# Recognition of a YtkA-like domain by a minibinder

The target is a YtkA-like domain-containing protein from Gemmatimonadota.

Target sequence: MTNRLPRGGRTLAATILGGALLAACGAAPRADITLRSDHFEFRVSSDPSPPRAREPIIYTVTVLDRNTRQLVDNGEGQIYATSIDRVNKYDSFTPGREAGTYTARLSYTTAGDWALGMRFRPDSTKPLEKVEWTQTVRAERPISERPAH

Starting binder sequence: MIEELIEEFKGAKDGSEFRAMMEELREQDPELFRELLNRAANSEDFKLRNQARFYAEFMAPGFKLQ

A model of the two together, with the target as the first chain:
Amino acid sequence: MTNRLPRGGRTLAATILGGALLAACGAAPRADITLRSDHFEFRVSSDPSPPRAREPIIYTVTVLDRNTRQLVDNGEGQIYATSIDRVNKYDSFTPGREAGTYTARLSYTTAGDWALGMRFRPDSTKPLEKVEWTQTVRAERPISERPAH
Amino acid sequence: MIEELIEEFKGAKDGSEFRAMMEELREQDPELFRELLNRAANSEDFKLRNQARFYAEFMAPGFKLQ
């Protein structure tokens, strides 16, 4: 009988119970809409989502070339909105933090359906391509319903 | 000075505010309006440049950018 027992490692099966529950309290980003022009795909989200009247709305737009699936950086673009009463709002793209991502700001004056569109070109020598959709804008929320931070 | 005006126009919160500021300038001083729009459309600031170029293309259709 050999006295050599295999010491096949100290397997510390530490079952950590309790404590670090995932907080499901982060605002999940909404995949609001994807739009396609002849050459581009636009992935659009807003903050807040859905938009509300009489507060600033930050749109984030990511642009891909439909053929190469590559991000289109340094493009020129604009988002615009028209109400049924023919009130016009618009803003030009600002470069976002990541390549091919852009931001724009709209402030809707009224709730209801607005006709939205975007114009985009990858540089000033190219034609603008346009996509359009309907955006439902919710009524202004009371200040007490907004996040504290 | 035109440099101070450029900084003021960079402060526009969105394109609608930018347009309102441009329309007011055009009414008050058409010569400065044209100088500002050309300067802004060639700015190194991406936001200002895009605002000015789209304004000129869609809201001032006779104006020729340099």
């Amino acid at each position: 009988m050999t006295n050599r027992l295999p010491r096949g490692g100290r397997t510390l099966a530490a079952t950590i119970l309790g404590g670090a529950l995932l907080a499901a309290c982060g605002a999940a980003p909404r995949a609001d809409i994807t739009l396609r022009s002849d050459h581009f795909e636009f992935r659009v989200s807003s903050d807040p989502s859905p938009p509300r009247a009489r507060e600033p709305i930050i749109y984030t737009v990511t642009v891909l070339d439909r053929n190469t699936r590559q991000l289109v950086d340094n493009g020129e673009g604009q988002i615009y909105a028209t109400s049924i009463d023919r009130v016009n709002k618009y803003d030009s793209f600002t470069p976002g933090r990541e390549a091919g991502t852009y931001t724009a700001r709209l402030s809707y004056t009224t709730a209801g359906d607005w006709a939205l569109g975007m114009r985009f070109r990858p540089d000033s020598t190219k034609p603008l391509e346009k996509v359009e959709w309907t955006q439902t804008v919710r009524a202004e929320r009371p200040i007490s319903e907004r996040p504290a931070h | 000075m035109i440099e101070e005006l450029i900084e003021e126009f960079k402060g526009a919160k969105d394109g609608s505010e930018f347009r309102a500021m441009m329309e007011e300038l055009r009414e008050q001083d058409p010569e400065l309006f044209r100088e500002l729009l050309n300067r802004a459309a060639n700015s190194e600031d991406f936001k200002l440049r895009n605002q000015a170029r789209f304004y000129a293309e869609f809201m001032a259709p006779g104006f020729k950018l340099q």

All structures and binding effects described here are computed predictions, not experimental observations.

## The Y90–P95 segment and its surroundings

The first variant combines D14→Y, in a binder loop, with S16→I, in helix 2. Predicted affinity decreases sharply. In the starting design, D14 forms a salt bridge with target R105 and rests against target D91, while S16 hydrogen-bonds to the backbone of target Y90. The variant cannot be placed on the target with confidence, so its contacts are unknown. Losing the charge or crowding the backbone pairing could each be responsible, and the starting design remains the parent.

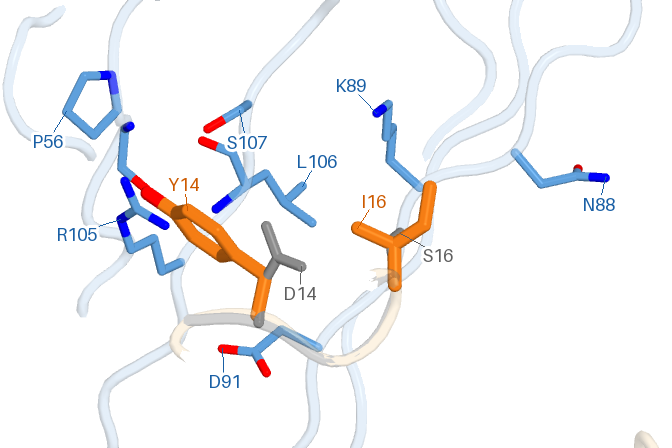
D14→Y and S16→I are laid onto the parent's pose near target K89, D91 and R105, with old side chains gray, new ones orange and target residues blue. The close-ups each come from a single predicted structure, whose polar contacts are dashed; some don't hold up in repeat predictions, and the text doesn't count them.

S16→T is next paired with F46→Y, in helix 4, and the variant comes out ahead in the prediction. T16 preserves the bonds that serine makes to the target Y90 backbone. Y46 stays against target P95, as the phenylalanine does, but also meets T94 and hydrogen-bonds to the backbone of G75. A hydroxyl that finds a partner without displacing its ring is a plausible source of the gain, although the substitutions are not tested separately. Both are carried forward.

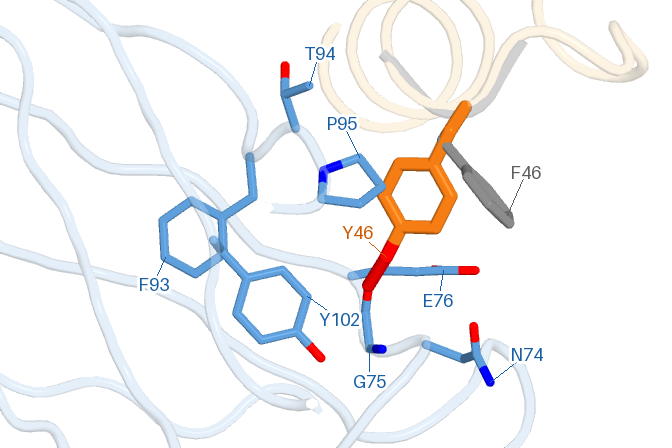
F46→Y is shown with target G75, T94 and P95.

With D14→N and F54→T, the latter in helix 4, predicted affinity is essentially unchanged. In the parent, F54 lies across target E76, G77, Q78 and L128. The smaller threonine hydrogen-bonds to Q78 and sits against Y90 and S92, while N14 leaves target D91 and only grazes T94 and R105. The whole binder shifts: G15 and T16 lose their backbone pairing with target Y90, but binder R19 bonds to that backbone and forms a salt bridge with target D91. One set of contacts seems to compensate for another, and the parent is kept.

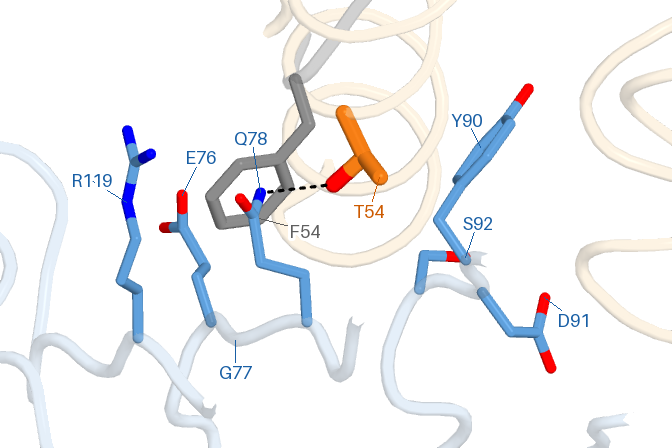
F54→T is shown among target E76, Q78, Y90 and S92.

The combination of K13→R in the loop and E57→P in helix 4 is strongly disfavored by the calculation. R13 brings its positive charge close to target R105, which the lysine only brushes. P57 gives up the glutamate's salt bridge with target R121, and the neighboring binder F58 loses contact with target L128. Proline lacks the amide hydrogen needed for helical bonding, so local distortion may add to the electrostatic cost.

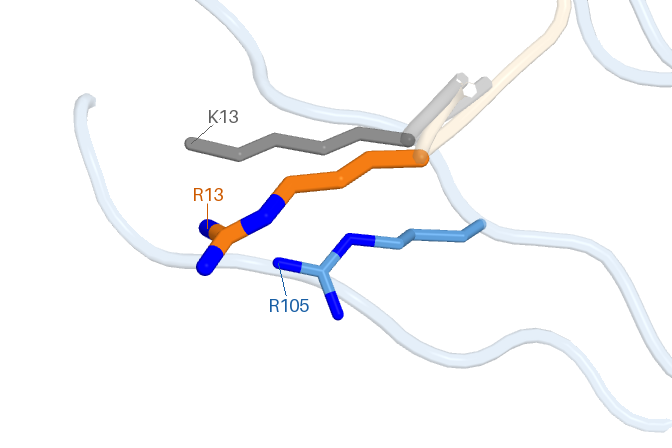
K13→R is shown beside target R105.

## The face of helix 4

R53→K in helix 4, together with L65→I in the binder's terminal loop, is predicted to be advantageous. Lysine keeps the arginine's salt bridge with target E76, though it also lies near the like-charged target R121. Residue 65 has no lasting contact with the target in either form. The contacts do not explain the improvement, but this variant becomes the parent.

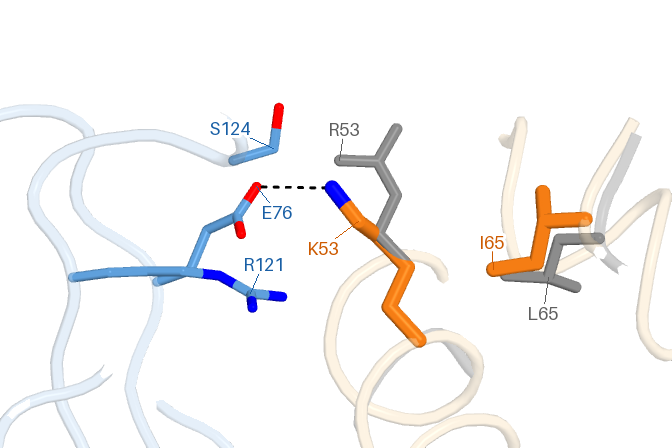
R53→K and L65→I are shown with target E76, R121 and S124.

Introducing K53→Y and F54→S is predicted to be very damaging. No reliable bound arrangement emerges. Tyrosine cannot reproduce the salt bridge with target E76, and serine is too small to cover the surface from E76 to L128 that the phenyl ring occupies. The variant thus removes a charge pair and a broad contact from the same turn of helix, and their separate costs are unknown.

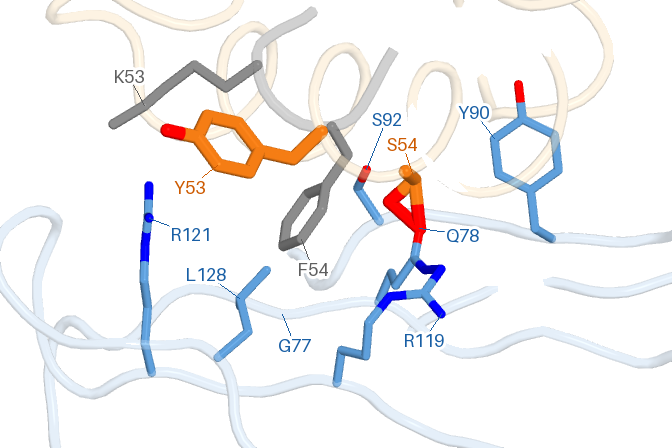
K53→Y and F54→S are shown near target G77, Q78, R121 and L128.

Q51→T with F54→T falls far behind in the prediction. Again the binder has no well-defined position on the target. The parent's Q51 hydrogen-bonds to target D91 and to both the side chain and backbone of S92, a reach that threonine probably lacks. Since T54 is tolerated alongside N14 in a shifted pose, the failure cannot simply be assigned to the missing ring. Shortening residues 51 and 54 together may leave too little to hold the helix in place.

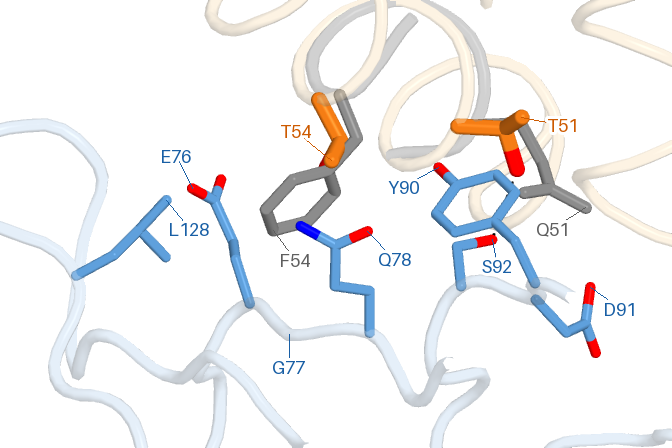
Q51→T and F54→T are shown with target Q78, D91, S92 and L128.

The pair N50→T and Q51→H is predicted to be harmless, though it offers no advantage. Residue 50 exchanges its contact with target E76 for one with S92. H51 loses the glutamine's bonds to target D91 and the S92 backbone, yet still lies against S92 and hydrogen-bonds to it. Histidine may have enough length and polarity to stand in for glutamine here. The parent retains N50 and Q51.

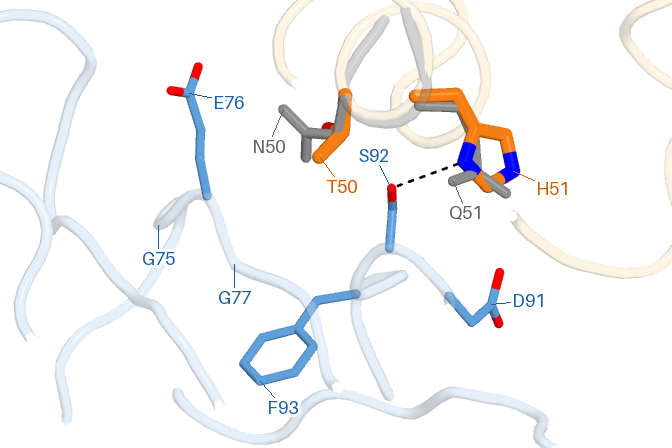
N50→T and Q51→H are shown with target E76, D91 and S92.

The single substitution K47→N, also in helix 4, causes a large decrease in predicted affinity. Lysine forms a salt bridge with target D91 and hydrogen-bonds to the S92 backbone and to T94. Asparagine retains only the bond to T94, and new backbone bonds from binder K13 and G15 do not make up the difference. With no other substitution present, the result points clearly to this position, where a long, positively charged side chain appears to tie neighboring target groups together.

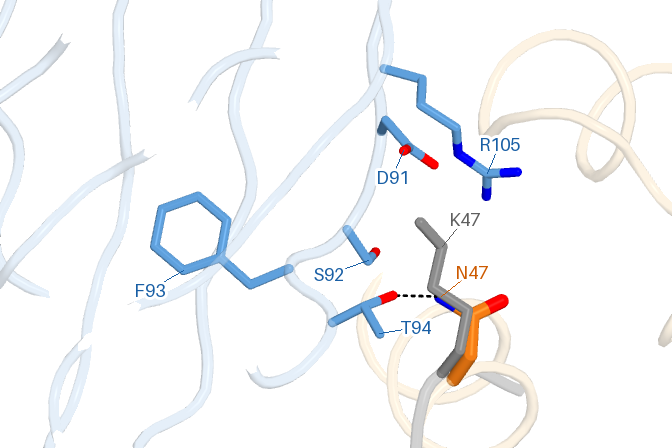
K47→N is shown beside target D91, S92 and T94.

A variant carrying Q51→N and F54→L is predicted to be severely harmful. N51, a methylene shorter than glutamine, still bonds to target S92 but no longer to its backbone or to D91. L54 maintains contact with target G77, Q78 and L128 while losing E76. Each substitution preserves the general character of the side chain, so the result suggests that reach and shape matter beyond polarity or hydrophobicity alone.

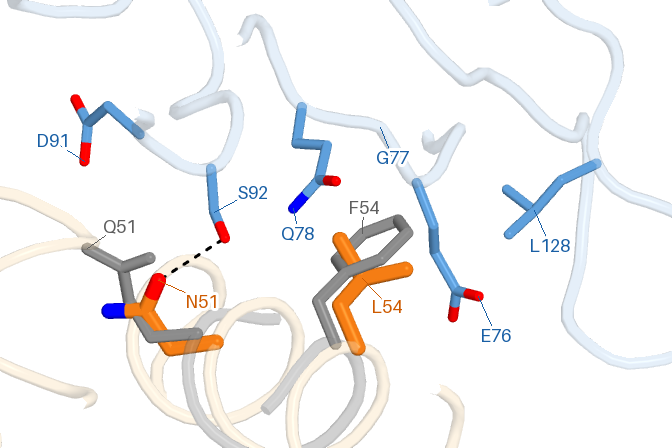
Q51→N and F54→L are shown among target E76, Q78, D91, S92 and L128.

## Around target Q78 and R121

R19→H in helix 2 and E57→I in helix 4 are predicted to be tolerated, with no net gain. Histidine lies against target Y90, as arginine does. Isoleucine forfeits the salt bridge with target R121 and makes only glancing contact with R121 and L128. That bridge therefore seems dispensable, at least in this combination, which hints that the earlier proline variant suffers from more than its loss. Neither substitution is kept.

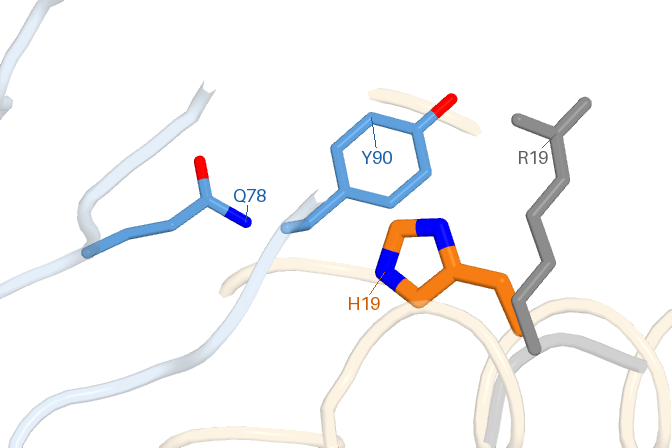
R19→H is shown with target Q78 and Y90.

When R19→Y is made alone, predicted affinity increases. The tyrosine keeps the contact with target Y90 and adds a hydrogen bond to target Q78. Its ring offers a broad, rigid surface to the target's aromatic side chain, and its hydroxyl reaches a partner that neither arginine nor histidine engages. That combination probably accounts for the gain, and Y19 joins the parent.

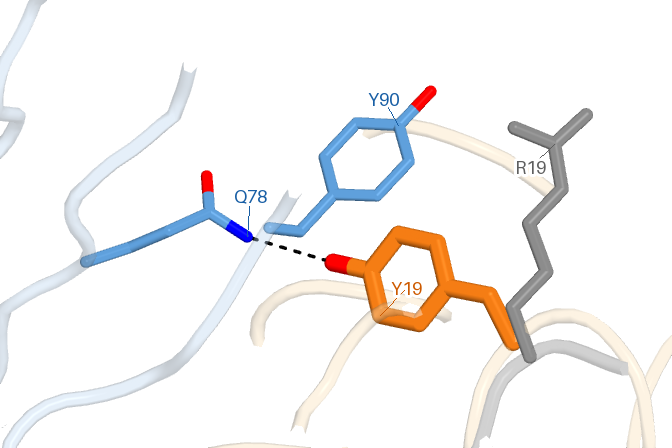
R19→Y is shown with target Q78 and Y90.

F54→Y, accompanied by E57→I, is disfavored by the calculation. Y54 keeps the phenylalanine's contacts, extends to target R119 and hydrogen-bonds to the backbone of E76 and R119. I57 again trades the salt bridge with target R121 for a faint touch. Because I57 is tolerated in an earlier combination, the tyrosine comes under suspicion, perhaps because its hydroxyl must shed water to enter a snug site. The backgrounds differ, however, so the cause is uncertain. Added hydrogen bonds do not guarantee a better prediction.

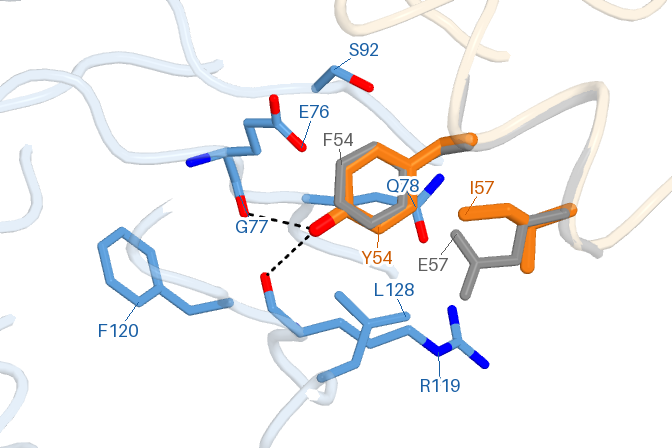
F54→Y and E57→I are shown near target E76, Q78, R119 and L128.

## The helix contacts from K89 to L128

Predicted affinity decreases with N50→S and F58→D, both in helix 4. S50 hydrogen-bonds to target S92 in place of the asparagine's contact with E76. D58 forms a salt bridge with target R119, whereas the phenylalanine lies against both R119 and L128. An exposed ion pair competes with water and may be a poor exchange for that nonpolar cover, though the serine could also contribute.

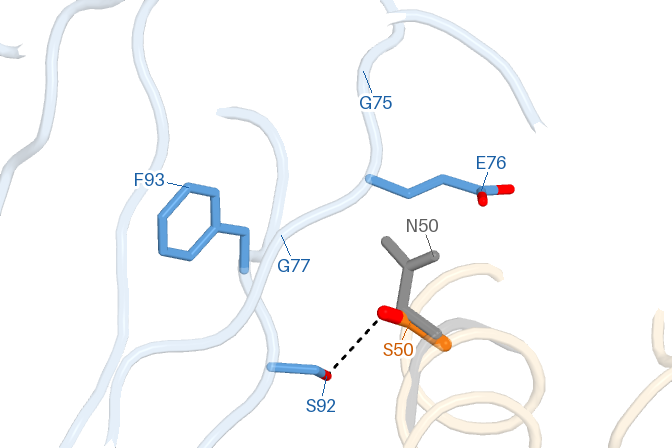
N50→S is shown with target E76, G77 and S92.

The variant with T16→D and K53→R comes out behind in the prediction. D16 preserves the backbone pairing with target Y90 and adds a salt bridge to K89, a residue that threonine simply rests against. R53 only skims target E76 and S124, losing the lysine's salt bridge to E76. Arginine does form that bridge in the starting design, so it is not inherently unable to fit. Here, the new ion pair apparently fails to offset what is lost.

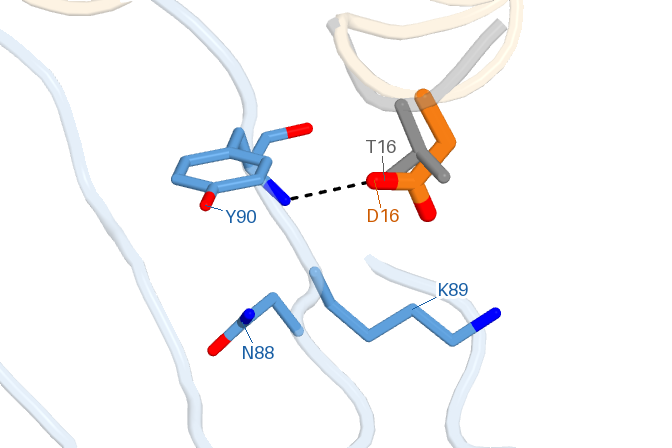
T16→D is shown beside target N88, K89 and Y90.

D14→I with F54→A is heavily disfavored by the calculation. The binder finds no dependable placement. Isoleucine cannot make the aspartate's salt bridge with target R105, and alanine cannot span the patch around target G77, Q78 and L128. The same binder positions tolerate asparagine and threonine together, so the difference may be that these nonpolar replacements offer no hydrogen bonds to support an alternative pose.

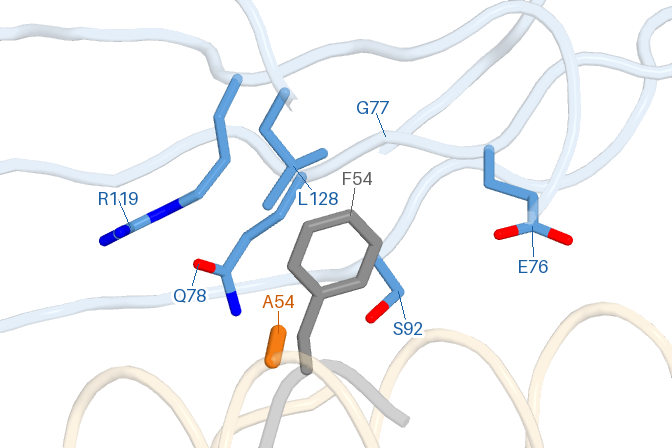
F54→A is shown with target E76, G77, Q78 and L128.

On its own, Y19→Q is predicted to be harmful. Glutamine remains against target Y90 and hydrogen-bonds to it, but the link to target Q78 disappears. This supports the inference from R19→Y: the position is best served by a ring that meets Y90 while holding a polar group out to Q78. The parent keeps its tyrosine.

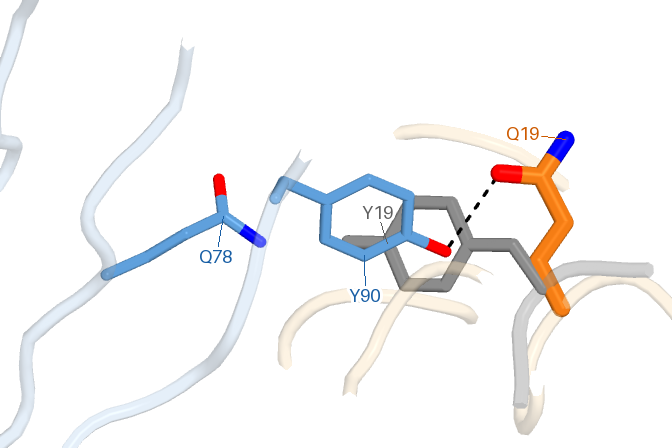
Y19→Q is shown with target Q78 and Y90.

Combining T16→D with F58→G lowers predicted affinity greatly. D16 again forms a salt bridge with target K89 and maintains the Y90 backbone pairing. Glycine abandons the contacts with target R119 and L128 and may also loosen helix 4. The loss is larger than when D16 accompanies R53, which suggests that F58 matters, although neither variant isolates the aspartate.

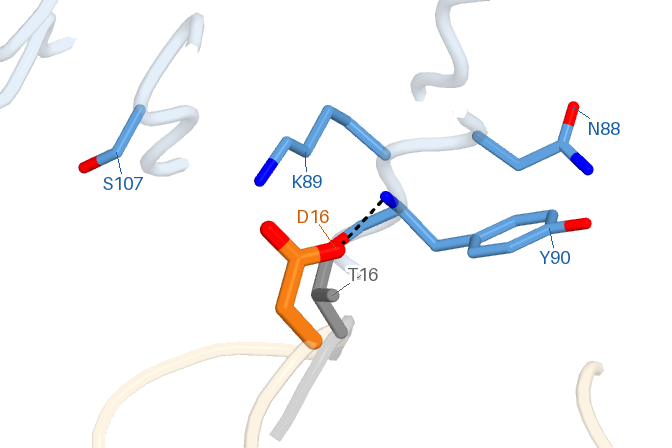
T16→D is shown near target N88, K89, Y90 and S107.

## The interface as a whole

The best design carries S16→T, R19→Y, F46→Y, R53→K and L65→I. It comes out far ahead of the starting design in the prediction, and its interface is modelled with confidence.

Final binder sequence: MIEELIEEFKGAKDGTEFYAMMEELREQDPELFRELLNRAANSEDYKLRNQAKFYAEFMAPGFKIQ

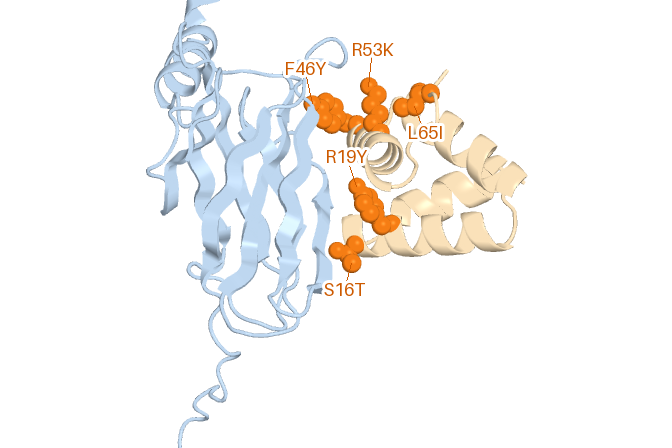
The final complex is shown with the target pale blue, the binder pale orange and the side chains that differ from the start as orange spheres.

The predictions favor a binder that satisfies the target's strand around Y90–S92 with well-placed polar groups. Binder G15 and T16 pair with the Y90 backbone, with D14 alongside to meet target R105. Position 47 calls for a long, positive side chain that reaches target D91, S92 and T94. Position 51 suits glutamine, and histidine is tolerated in the combination tried.

Around this polar core, the calculations favor aromatic rings. Tyrosine at binder position 19 joins target Y90 to Q78, and tyrosine at 46 lies against target P95 while bonding to the G75 backbone. Phenylalanines at 54 and 58 cover the surface formed by target E76–Q78, R119 and L128. Binder K53 and E57 complement target E76 and R121, although the latter pairing appears replaceable.

On these predictions, the clearest thing to avoid is replacing K47 with a short, neutral side chain. Paired substitutions also argue against shortening Q51, putting bulky nonpolar residues at 14, placing proline or glycine at 57 or 58, and giving up the phenylalanines, unless a shifted pose supplies other contacts. A new salt bridge or hydrogen bond is no assurance of higher predicted affinity, and the favored variants are those that leave the existing contacts in place.